# Reading a Designed Interface: A Minibinder on a BFN Domain

The target is a BFN domain-containing protein from Methanomicrobiales, a group of methane-producing archaea. The sequence used here may be one domain of a longer protein.

Target sequence: MELVTCQVQGVYFASSEFGVAPVVLLETPEHLYIPIFIGIYEAISINNALNGPRSARPMTHDLFADTLQQLGATIREVTIDTLEDGVYYATISLDFGSGDLSIDCRPSDGIALAVRLQSPVLVDDMLLKDAAVPSDMLPEMRDIDAGFG

The site is a patch built from several pieces of the target. Strands supply A14 to S16, G19 to P22, P35 to F37, L83, V87 and Y88. Loops add E17, F18, I38, G39, D85, G86 and P139, and a helix contributes K129, D130 and A131. The surface is therefore mixed: greasy side chains, exposed backbone and a few acidic groups.

The binder is a 79-residue helical minibinder that meets this patch mainly with helices 1, 3 and 4.

Starting design: SLEKMIKIFKGASKKFREVFKEKGLDIETVTAEELDEFFDELIEEYFNDDDFDDDEYEDLLRDLNQFYLLRRMIFRREQ

The two are predicted to dock like this:
């Protein structure tokens, strides 16, 4: 299994004939993109981590990241490696000096923590070969902040 | 590959698979245009459903992921 480091490029509303759906874009080093459709609350959390919150109230992912840091744990990486039944799955690799722990999670939760803790996000190479597209093959997208204005 | 497309199709929601079958479509031969028309009908089914709840919203997100994967593979097949 080969893993590719991807950048969390941004969070958007993808437009279609039906309306809008929130999506996080991951970008490969070759400038291909993988869209992952996620829930609105998770999209807001990732956007807050990328661009700063509009409100001062901490979110659950803020508390989670703070708790890991106070416990002396770091996230070595978040890996997105499986798509089953339309659901992407991710794994958080935690490092706390004396050992490692792998925790299964939704990509949205893993990404939300990875951005906050400045940890790398990796995607399975075979998954990228199936899903990654050049930007002109993406649906019409608006920044999630612009979609609320 | 056809094998991957079948797996992606089987991983979609029950509503996705039922609407696809009702339109008489076949994953092996469906065109990108037919897939887009199918998905428009599927979206109408979601929004005409009186019971659109959190479970159906999760199904919709799942179907969006599956649809764009299938669409990419079918576009490649047509080149």
């Amino acid at each position: 299994m080969e893993l590719v480091t991807c950048q969390v490029q941004g969070v958007y509303f993808a437009s279609s004939e039906f309306g809008v759906a929130p999506v996080v874009l991951l970008e490969t080093p070759e400038h291909l993109y993988i869209p992952i459709f996620i829930g609105i609350y998770e999209a807001i959390s990732i956007n807050n981590a990328l661009n700063g919150p509009r409100s001062a109230r901490p979110m659950t992912h803020d508390l989670f990241a703070d708790t890991l840091q106070q416990l002396g744990a770091t996230i070595r990486e978040v890996t997105i490696d499986t798509l089953e039944d339309g659901v992407y799955y991710a794994t958080i690799s935690l490092d706390f000096g004396s050992g490692d722990l792998s925790i299964d999670c939704r990509p949205s939760d893993g990404i939300a923590l990875a951005v906050r803790l400045q940890s790398p996000v990796l995607v399975d190479d075979m998954l990228l070969k199936d899903a990654a597209v050049p930007s002109d093959m993406l649906p019409e997208m608006r920044d999630i902040d612009a979609g609320f204005g | 590959s056809l094998e991957k497309m079948i797996k992606i199709f089987k991983g979609a929601s029950k509503k996705f698979r039922e609407v696809f079958k009702e339109k008489g479509l076949d994953i092996e031969t469906v065109t990108a245009e037919e897939l887009d028309e199918f998905f428009d009908e599927l979206i109408e089914e979601y929004f005409n459903d009186d019971d659109f709840d959190d479970d159906e919203y999760e199904d919709l997100l799942r179907d969006l992921n599956q649809f764009y994967l299938l669409r990419r593979m079918i576009f490649r097949r047509e080149q």

No binding measurements support what follows: every structure and every verdict on affinity is a computed prediction. Each variant is compared with the baseline, meaning the best design so far.

## 1. N65→L

N65 sits on helix 4 of the binder. Its side chain hydrogen-bonds to the backbone of the target's F37 and G86 and rests against F37 and Y88. The replacement is leucine, similar in size but greasy.

The variant is predicted to bind far worse, and the baseline stays. The model no longer places L65 reliably, so it has no contacts to read. A likely reason is that leucine's side chain cannot form hydrogen bonds.

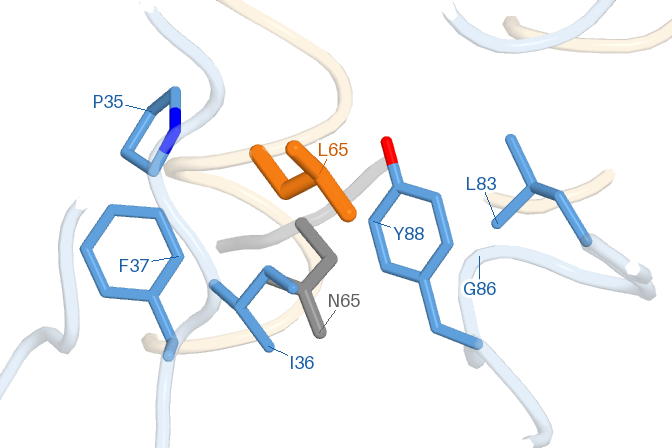
Close-up of N65→L, with the old side chain in gray, the new one in orange and the target's P35, I36, F37, L83, G86 and Y88 in blue. These views use one predicted model apiece and draw its polar contacts as dashes; the text follows the consensus of the predictions, so the two can differ.

## 2. K4→Y and R62→Y

K4, on helix 1, forms a salt bridge with the target's D130. R62, on helix 4, hydrogen-bonds to the backbone of the target's D85 and lies against D85 and G86. Both become tyrosine.

The modelled interaction gets weaker, so neither replacement is kept. Neither tyrosine is placed with confidence. Tyrosine lacks the positive charge that K4 offers D130, which may contribute, but the pair was tested together and the blame cannot be divided.

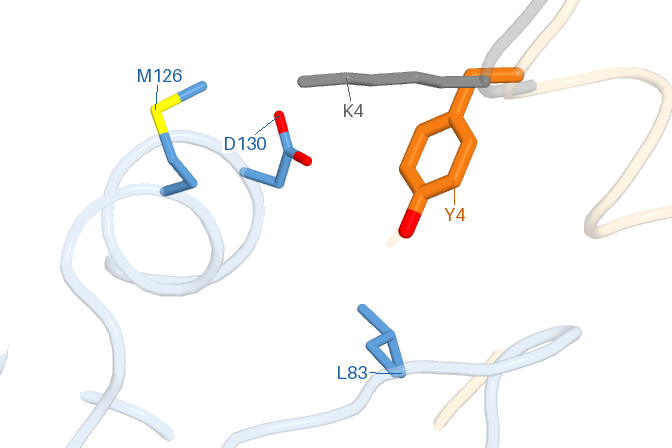
Close-up of K4→Y, with the target's L83, M126 and D130.

## 3. R62→K

The same R62, with its contacts to the target's D85 and G86, now becomes lysine, a shorter side chain that is also positively charged.

Predicted affinity increases, and K62 joins the baseline. K62 lies against the target's G86 and V87, and the hydrogen bond to D85 is gone. Elsewhere, L69 now touches the target's D130, and R76 hydrogen-bonds to the backbone of K129. Those gains may help, though the contacts at position 62 alone do not explain the improvement.

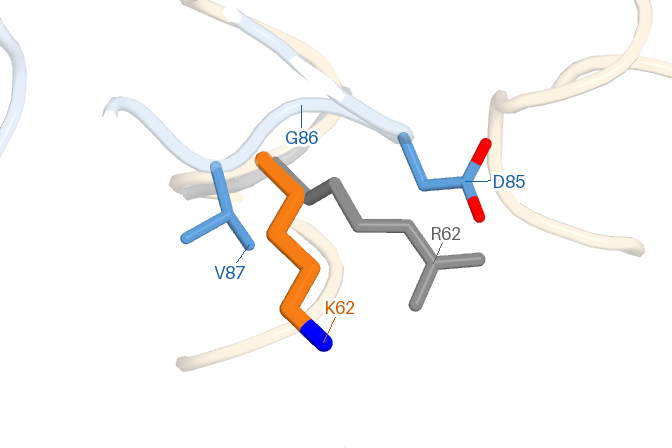
Close-up of R62→K, with the target's D85, G86 and V87.

## 4. Y57→V

Y57, on helix 4, makes only light contact with the target's P22, I38, G39 and I40. Valine replaces it, removing the aromatic ring and the hydroxyl.

This variant is predicted to bind far worse, and Y57 stays. V57 has no dependable position in the model. Valine is probably too small to fill tyrosine's place, even though the original contacts look slight.

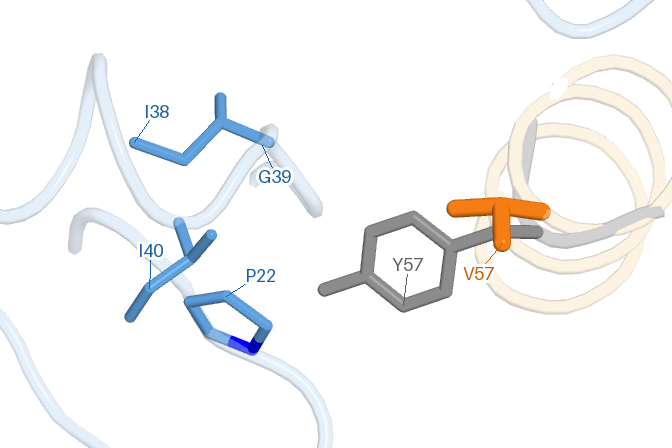
Close-up of Y57→V, with the target's P22, I38, G39 and I40.

## 5. N65→M and M73→H

N65 still holds the backbone of the target's F37 and G86 and lies against F37, G86 and Y88. M73, also on helix 4, touches the target's D130. They become methionine and histidine.

Predicted affinity decreases sharply, and the baseline is unchanged. Neither new side chain is confidently placed. Methionine is a poor substitute for asparagine's hydrogen bonding, in line with the N65→L result, but the share due to M73→H is unknown.

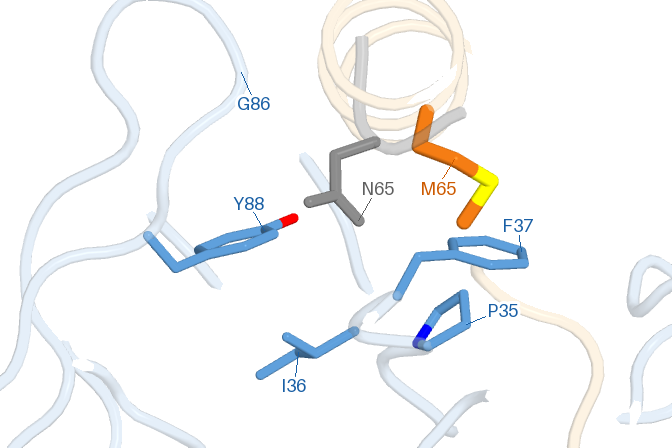
Close-up of N65→M, laid onto the earlier design's pose, with the target's P35, I36, F37, G86 and Y88.

## 6. K4→V, K7→A and L69→W

On helix 1, K4 pairs with the target's D130 and K7 with its E84, both as salt bridges. On helix 4, L69 lies against the target's L83, D130 and A131. The replacements are valine, alanine and tryptophan.

The modelled interaction gets much weaker, and none of the three is adopted. The model gives no trustworthy position for any of them. Losing two positive charges opposite acidic residues is a plausible cause, but the bulky tryptophan could matter as much.

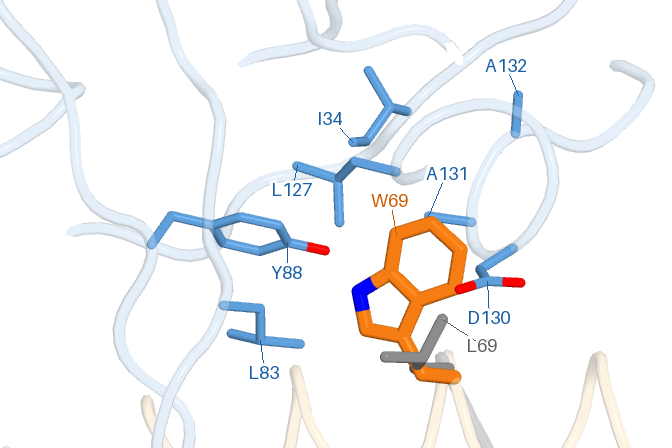
Close-up of L69→W, laid onto the earlier design's pose, with the target's I34, L83, Y88, L127, D130, A131 and A132.

## 7. Y57→N

Y57 returns, with its light contacts to the target's P22, I38, G39 and I40. This time it becomes asparagine, which is smaller and polar.

The variant is predicted to bind worse, so tyrosine remains. N57 keeps no steady contact with the target. Three interactions elsewhere also vanish: K7 with E84, L69 with D130, and R76 with the backbone of K129. As with valine, the missing aromatic bulk is a reasonable suspect.

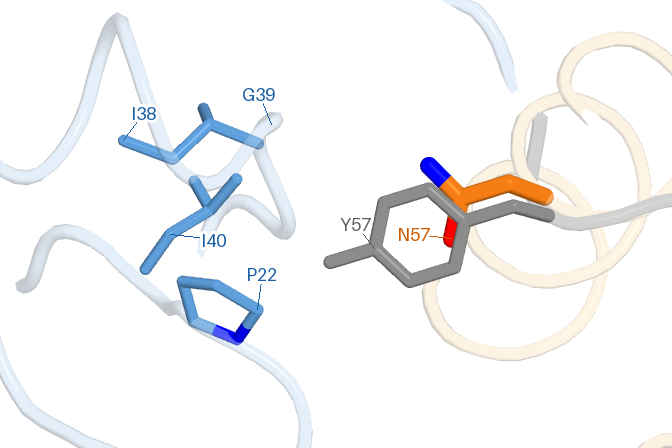
Close-up of Y57→N, with the target's P22, I38, G39 and I40.

## 8. L64→G and F75→K

Both positions are on helix 4. L64 lies against the target's F37, and F75 against its M137. Glycine removes the first side chain altogether, while lysine makes the second long and charged.

The modelled interaction gets stronger, and both replacements enter the baseline. G64 now only grazes F37, while K75 still covers M137. The binder's F39 gains contact with F37, Y68 with P35, and R71 with P139, although the three interactions missing in the previous variant are missing here too. Removing leucine may make room around F37, but the two edits are not separated.

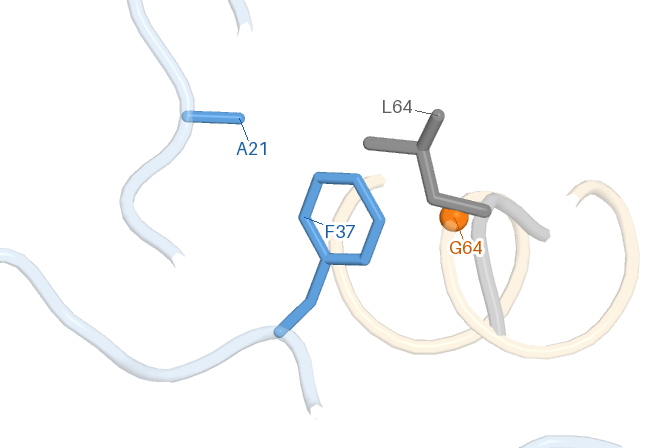
Close-up of L64→G, with the target's A21 and F37.

## 9. F39→P

F39, on helix 3, lies against the target's F37, one aromatic ring near another. Proline replaces it.

Predicted affinity drops steeply, and F39 is retained. P39 cannot be placed with confidence. Proline removes the ring and also tends to disrupt helices, so either effect could be responsible.

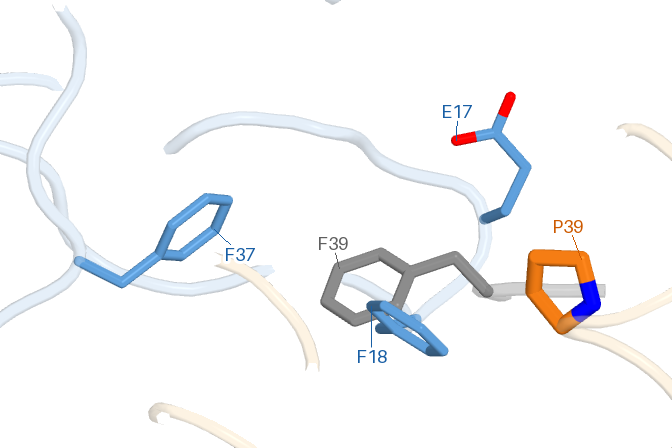
Close-up of F39→P, with the target's E17, F18 and F37.

## 10. F47→L, L61→F and N65→S

F47, on helix 3, touches the target's G19. L61, on helix 4, covers F37 and I38. N65 makes its usual hydrogen bonds to the backbone of F37 and G86. They become leucine, phenylalanine and serine.

The variant is predicted to bind far worse, and the baseline holds. None of the three has a reliable modelled position. Serine is polar but shorter than asparagine, so it may not reach the same partners; the test cannot single it out.

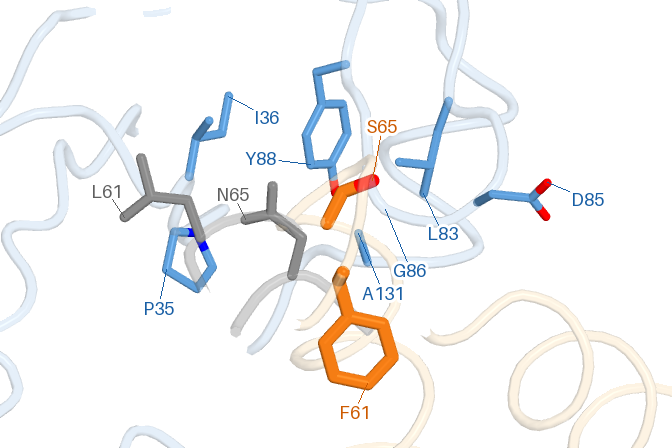
Close-up of N65→S and L61→F, laid onto the earlier design's pose, with the target's P35, I36, L83, D85, G86, Y88 and A131.

## 11. Y57→L and Y68→F

Y57 lightly touches the target's V20, P22, I38, G39 and I40. Y68, also on helix 4, lies against P35, F37, P139 and M141. The replacements are leucine and phenylalanine.

Predicted affinity decreases greatly, and neither is carried forward. L57 has no steady contact, F68 meets the target's P35, V133 and P139, and L61 gains G39. Leucine lacks tyrosine's ring and hydroxyl, which may hurt, but this pair alone cannot assign the loss.

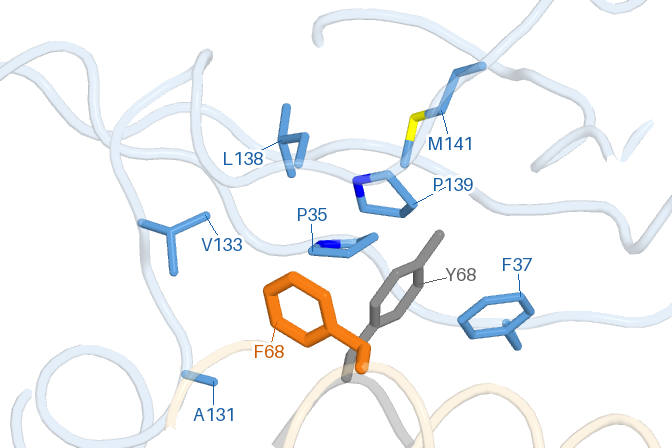
Close-up of Y68→F, with the target's P35, F37, A131, V133, L138, P139 and M141.

## 12. G11→L, E44→L and K62→E

G11, on helix 1, skims the target's D85. E44, on helix 3, lies against F18, and K62 against G86 and V87. Two become leucine, and K62 becomes glutamate.

The modelled interaction gets far weaker, and the baseline stands. All three new side chains lack a confident position. Glutamate would bring negative charge close to the target's acidic D85, a possible reason, though the leucines are not ruled out.

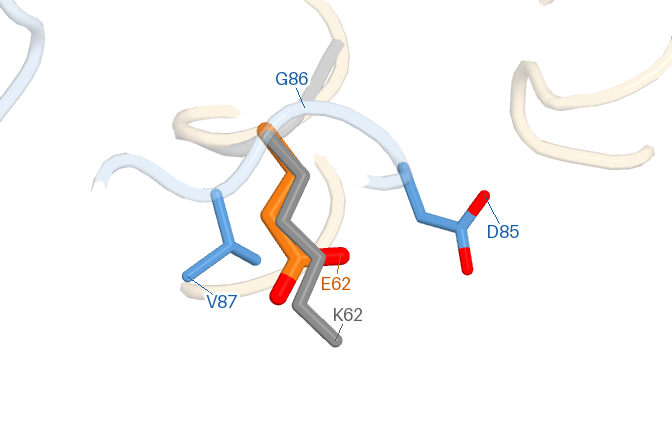
Close-up of K62→E, with the target's D85, G86 and V87.

## 13. Y68→F

Y68, against the target's P35, F37, P139 and M141, becomes phenylalanine by itself. The only chemical difference is the lost hydroxyl.

This variant is predicted to bind better, and F68 joins the baseline. F68 touches the target's V23, P35, F37 and P139, and I43 gains contact with G19. A purely greasy ring probably suits these mostly greasy neighbors. The result also shifts suspicion for variant 11 toward Y57→L.

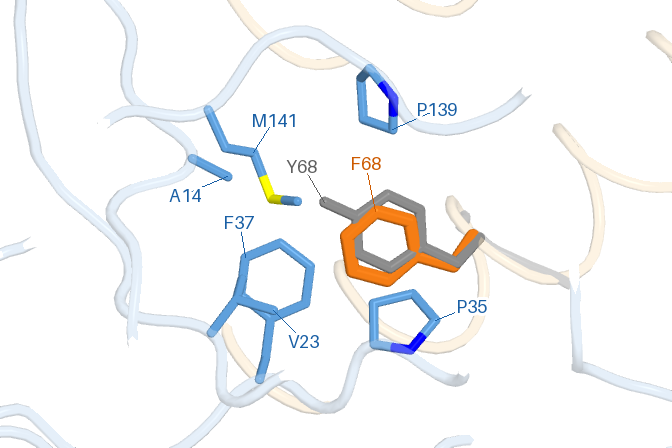
Close-up of Y68→F, with the target's A14, V23, P35, F37, P139 and M141.

## 14. F68→A and R72→K

F68 covers the target's V23, P35, F37 and P139. R72, on helix 4, hydrogen-bonds to the backbone of K129, D130 and A132 and lies against D130, A131 and V133. They become alanine and lysine.

Predicted affinity falls heavily, and both old residues stay. Neither new side chain is confidently placed. Alanine is too small to cover what phenylalanine covers, which may be the cause, but R72→K changed at the same time.

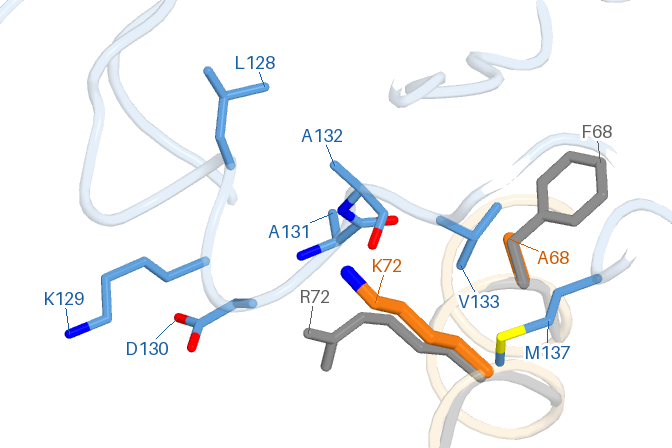
Close-up of R72→K and F68→A, laid onto the earlier design's pose, with the target's L128, K129, D130, A131, A132, V133 and M137.

## 15. D40→E, F47→Y and R72→K

On helix 3, D40 brushes the target's S15 and S16, and F47 touches G19. R72 has the contacts just described. The replacements are glutamate, tyrosine and lysine.

The modelled interaction gets stronger, and all three enter the baseline. Y47 now meets F18, G19 and V20 and hydrogen-bonds to the backbone of V20. E40 and K72 keep the contacts of their predecessors, while I43 gains S15 and E44 gains S16. Tyrosine's added hydroxyl, which allows the new hydrogen bond, is an attractive explanation, but the edits are not separated.

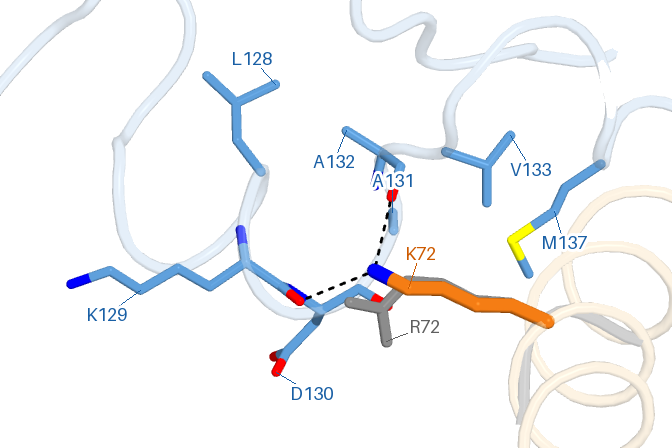
Close-up of R72→K, with the target's L128, K129, D130, A131, A132, V133 and M137.

## 16. L61→F

L61 lies against the target's F37 and I38. Phenylalanine makes this side chain larger and aromatic.

The variant is predicted to bind worse, and leucine stays. F61 touches F37, I38 and also G39, yet Y57 loses both its contact with G39 and its hydrogen bond to the backbone of I40. The larger ring may be crowding Y57 out.

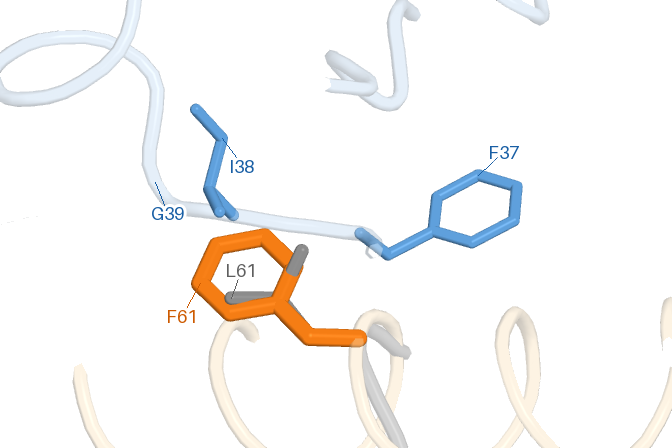
Close-up of L61→F, with the target's F37, I38 and G39.

## 17. N65→R

N65, bonded to the backbone of the target's F37 and G86, becomes arginine, which is long and positively charged.

Predicted affinity decreases sharply, and N65 is kept. R65 is confidently placed: it touches L83 and Y88, hydrogen-bonds to Y88 and forms a salt bridge with D130. Other contacts shift both ways. The new bonds apparently do not repay the lost ones to F37 and G86.

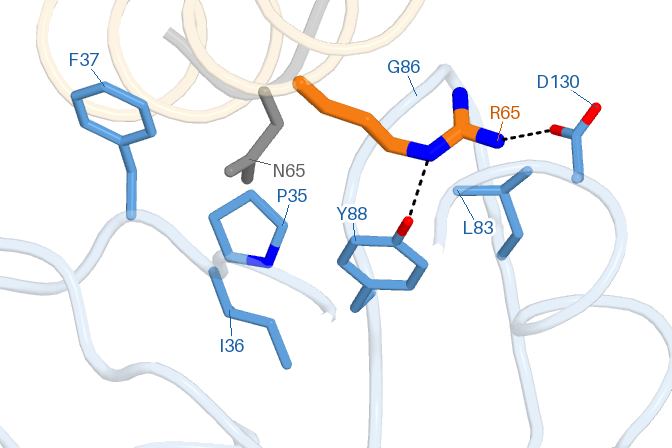
Close-up of N65→R, with the target's P35, I36, F37, L83, G86, Y88 and D130.

## 18. D36→W

D36, on helix 3, just grazes the target's P139. Tryptophan replaces this small acidic residue with a large aromatic one.

The variant is predicted to bind far worse, so D36 remains. W36 has no dependable position. The slight original contact does not explain so large a drop; tryptophan's bulk is only a guess.

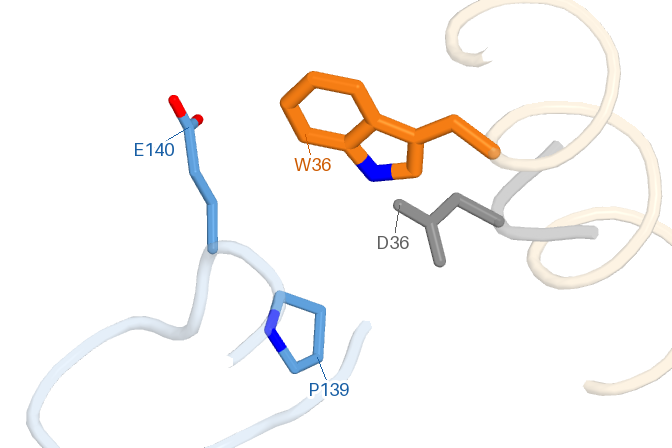
Close-up of D36→W, laid onto the earlier design's pose, with the target's P139 and E140.

## 19. K62→S

K62 lies against the target's G86 and V87. Serine is shorter and uncharged.

Predicted affinity is essentially unchanged, and the baseline keeps lysine. S62 still touches G86 but not V87. Lysine's charge and length seem to matter little here.

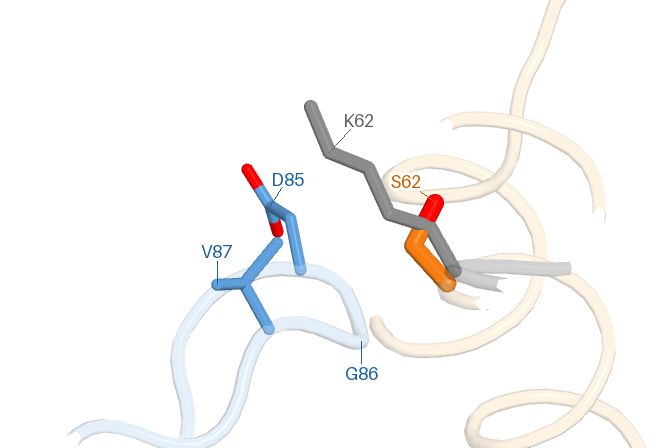
Close-up of K62→S, with the target's D85, G86 and V87.

## The final design

The last baseline is the best design overall, and it is predicted to bind far better than the starting one. It carries R62→K, L64→G, F75→K, Y68→F, D40→E, F47→Y and R72→K.

Final design: SLEKMIKIFKGASKKFREVFKEKGLDIETVTAEELDEFFEELIEEYYNDDDFDDDEYEDLLKDGNQFFLLRKMIKRREQ

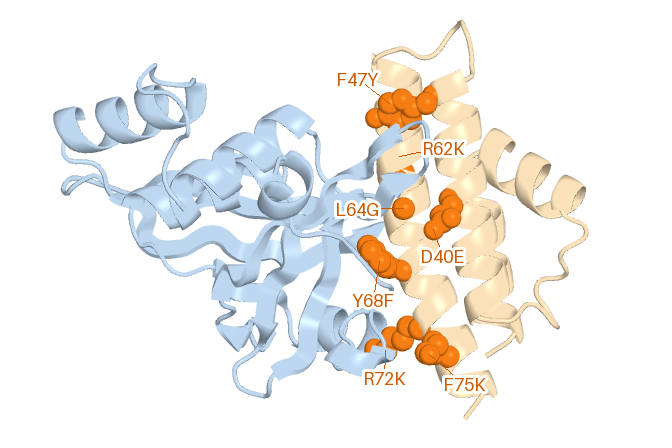
The whole final complex, with the target in pale blue, the binder in pale orange and the side chains that differ from the start as orange spheres.

## What this target wants from a binder

The predictions favor a binder whose helix 4 carries most of the interface. Position 65 is the clearest case: it wants asparagine, which bonds to the backbone of the target's F37 and G86. Leucine and arginine each fail there alone, and methionine and serine fail in combinations.

Position 57 wants tyrosine, since valine and asparagine both lose on their own. Position 61 favors leucine over phenylalanine. Position 68 favors phenylalanine over tyrosine against the greasy patch around P35, F37 and P139; alanine is doubtful, having been tried only alongside another edit.

Position 72 accepts lysine, which keeps its hydrogen bonds to the target's backbone near D130. Position 62 is forgiving: lysine and serine are predicted to do about equally well, while glutamate and tyrosine appear only in losing combinations.

On helix 3, keep an aromatic residue at 39 and avoid proline. Tyrosine at 47 looks promising, and tryptophan at 36 is best avoided. On helix 1, a lysine at 4 facing the target's D130 is sensible, though its value was never isolated.

The broader lesson is to satisfy the target's exposed backbone first, match greasy surface with well-fitted greasy side chains, and distrust added bulk or charge that costs an existing hydrogen bond.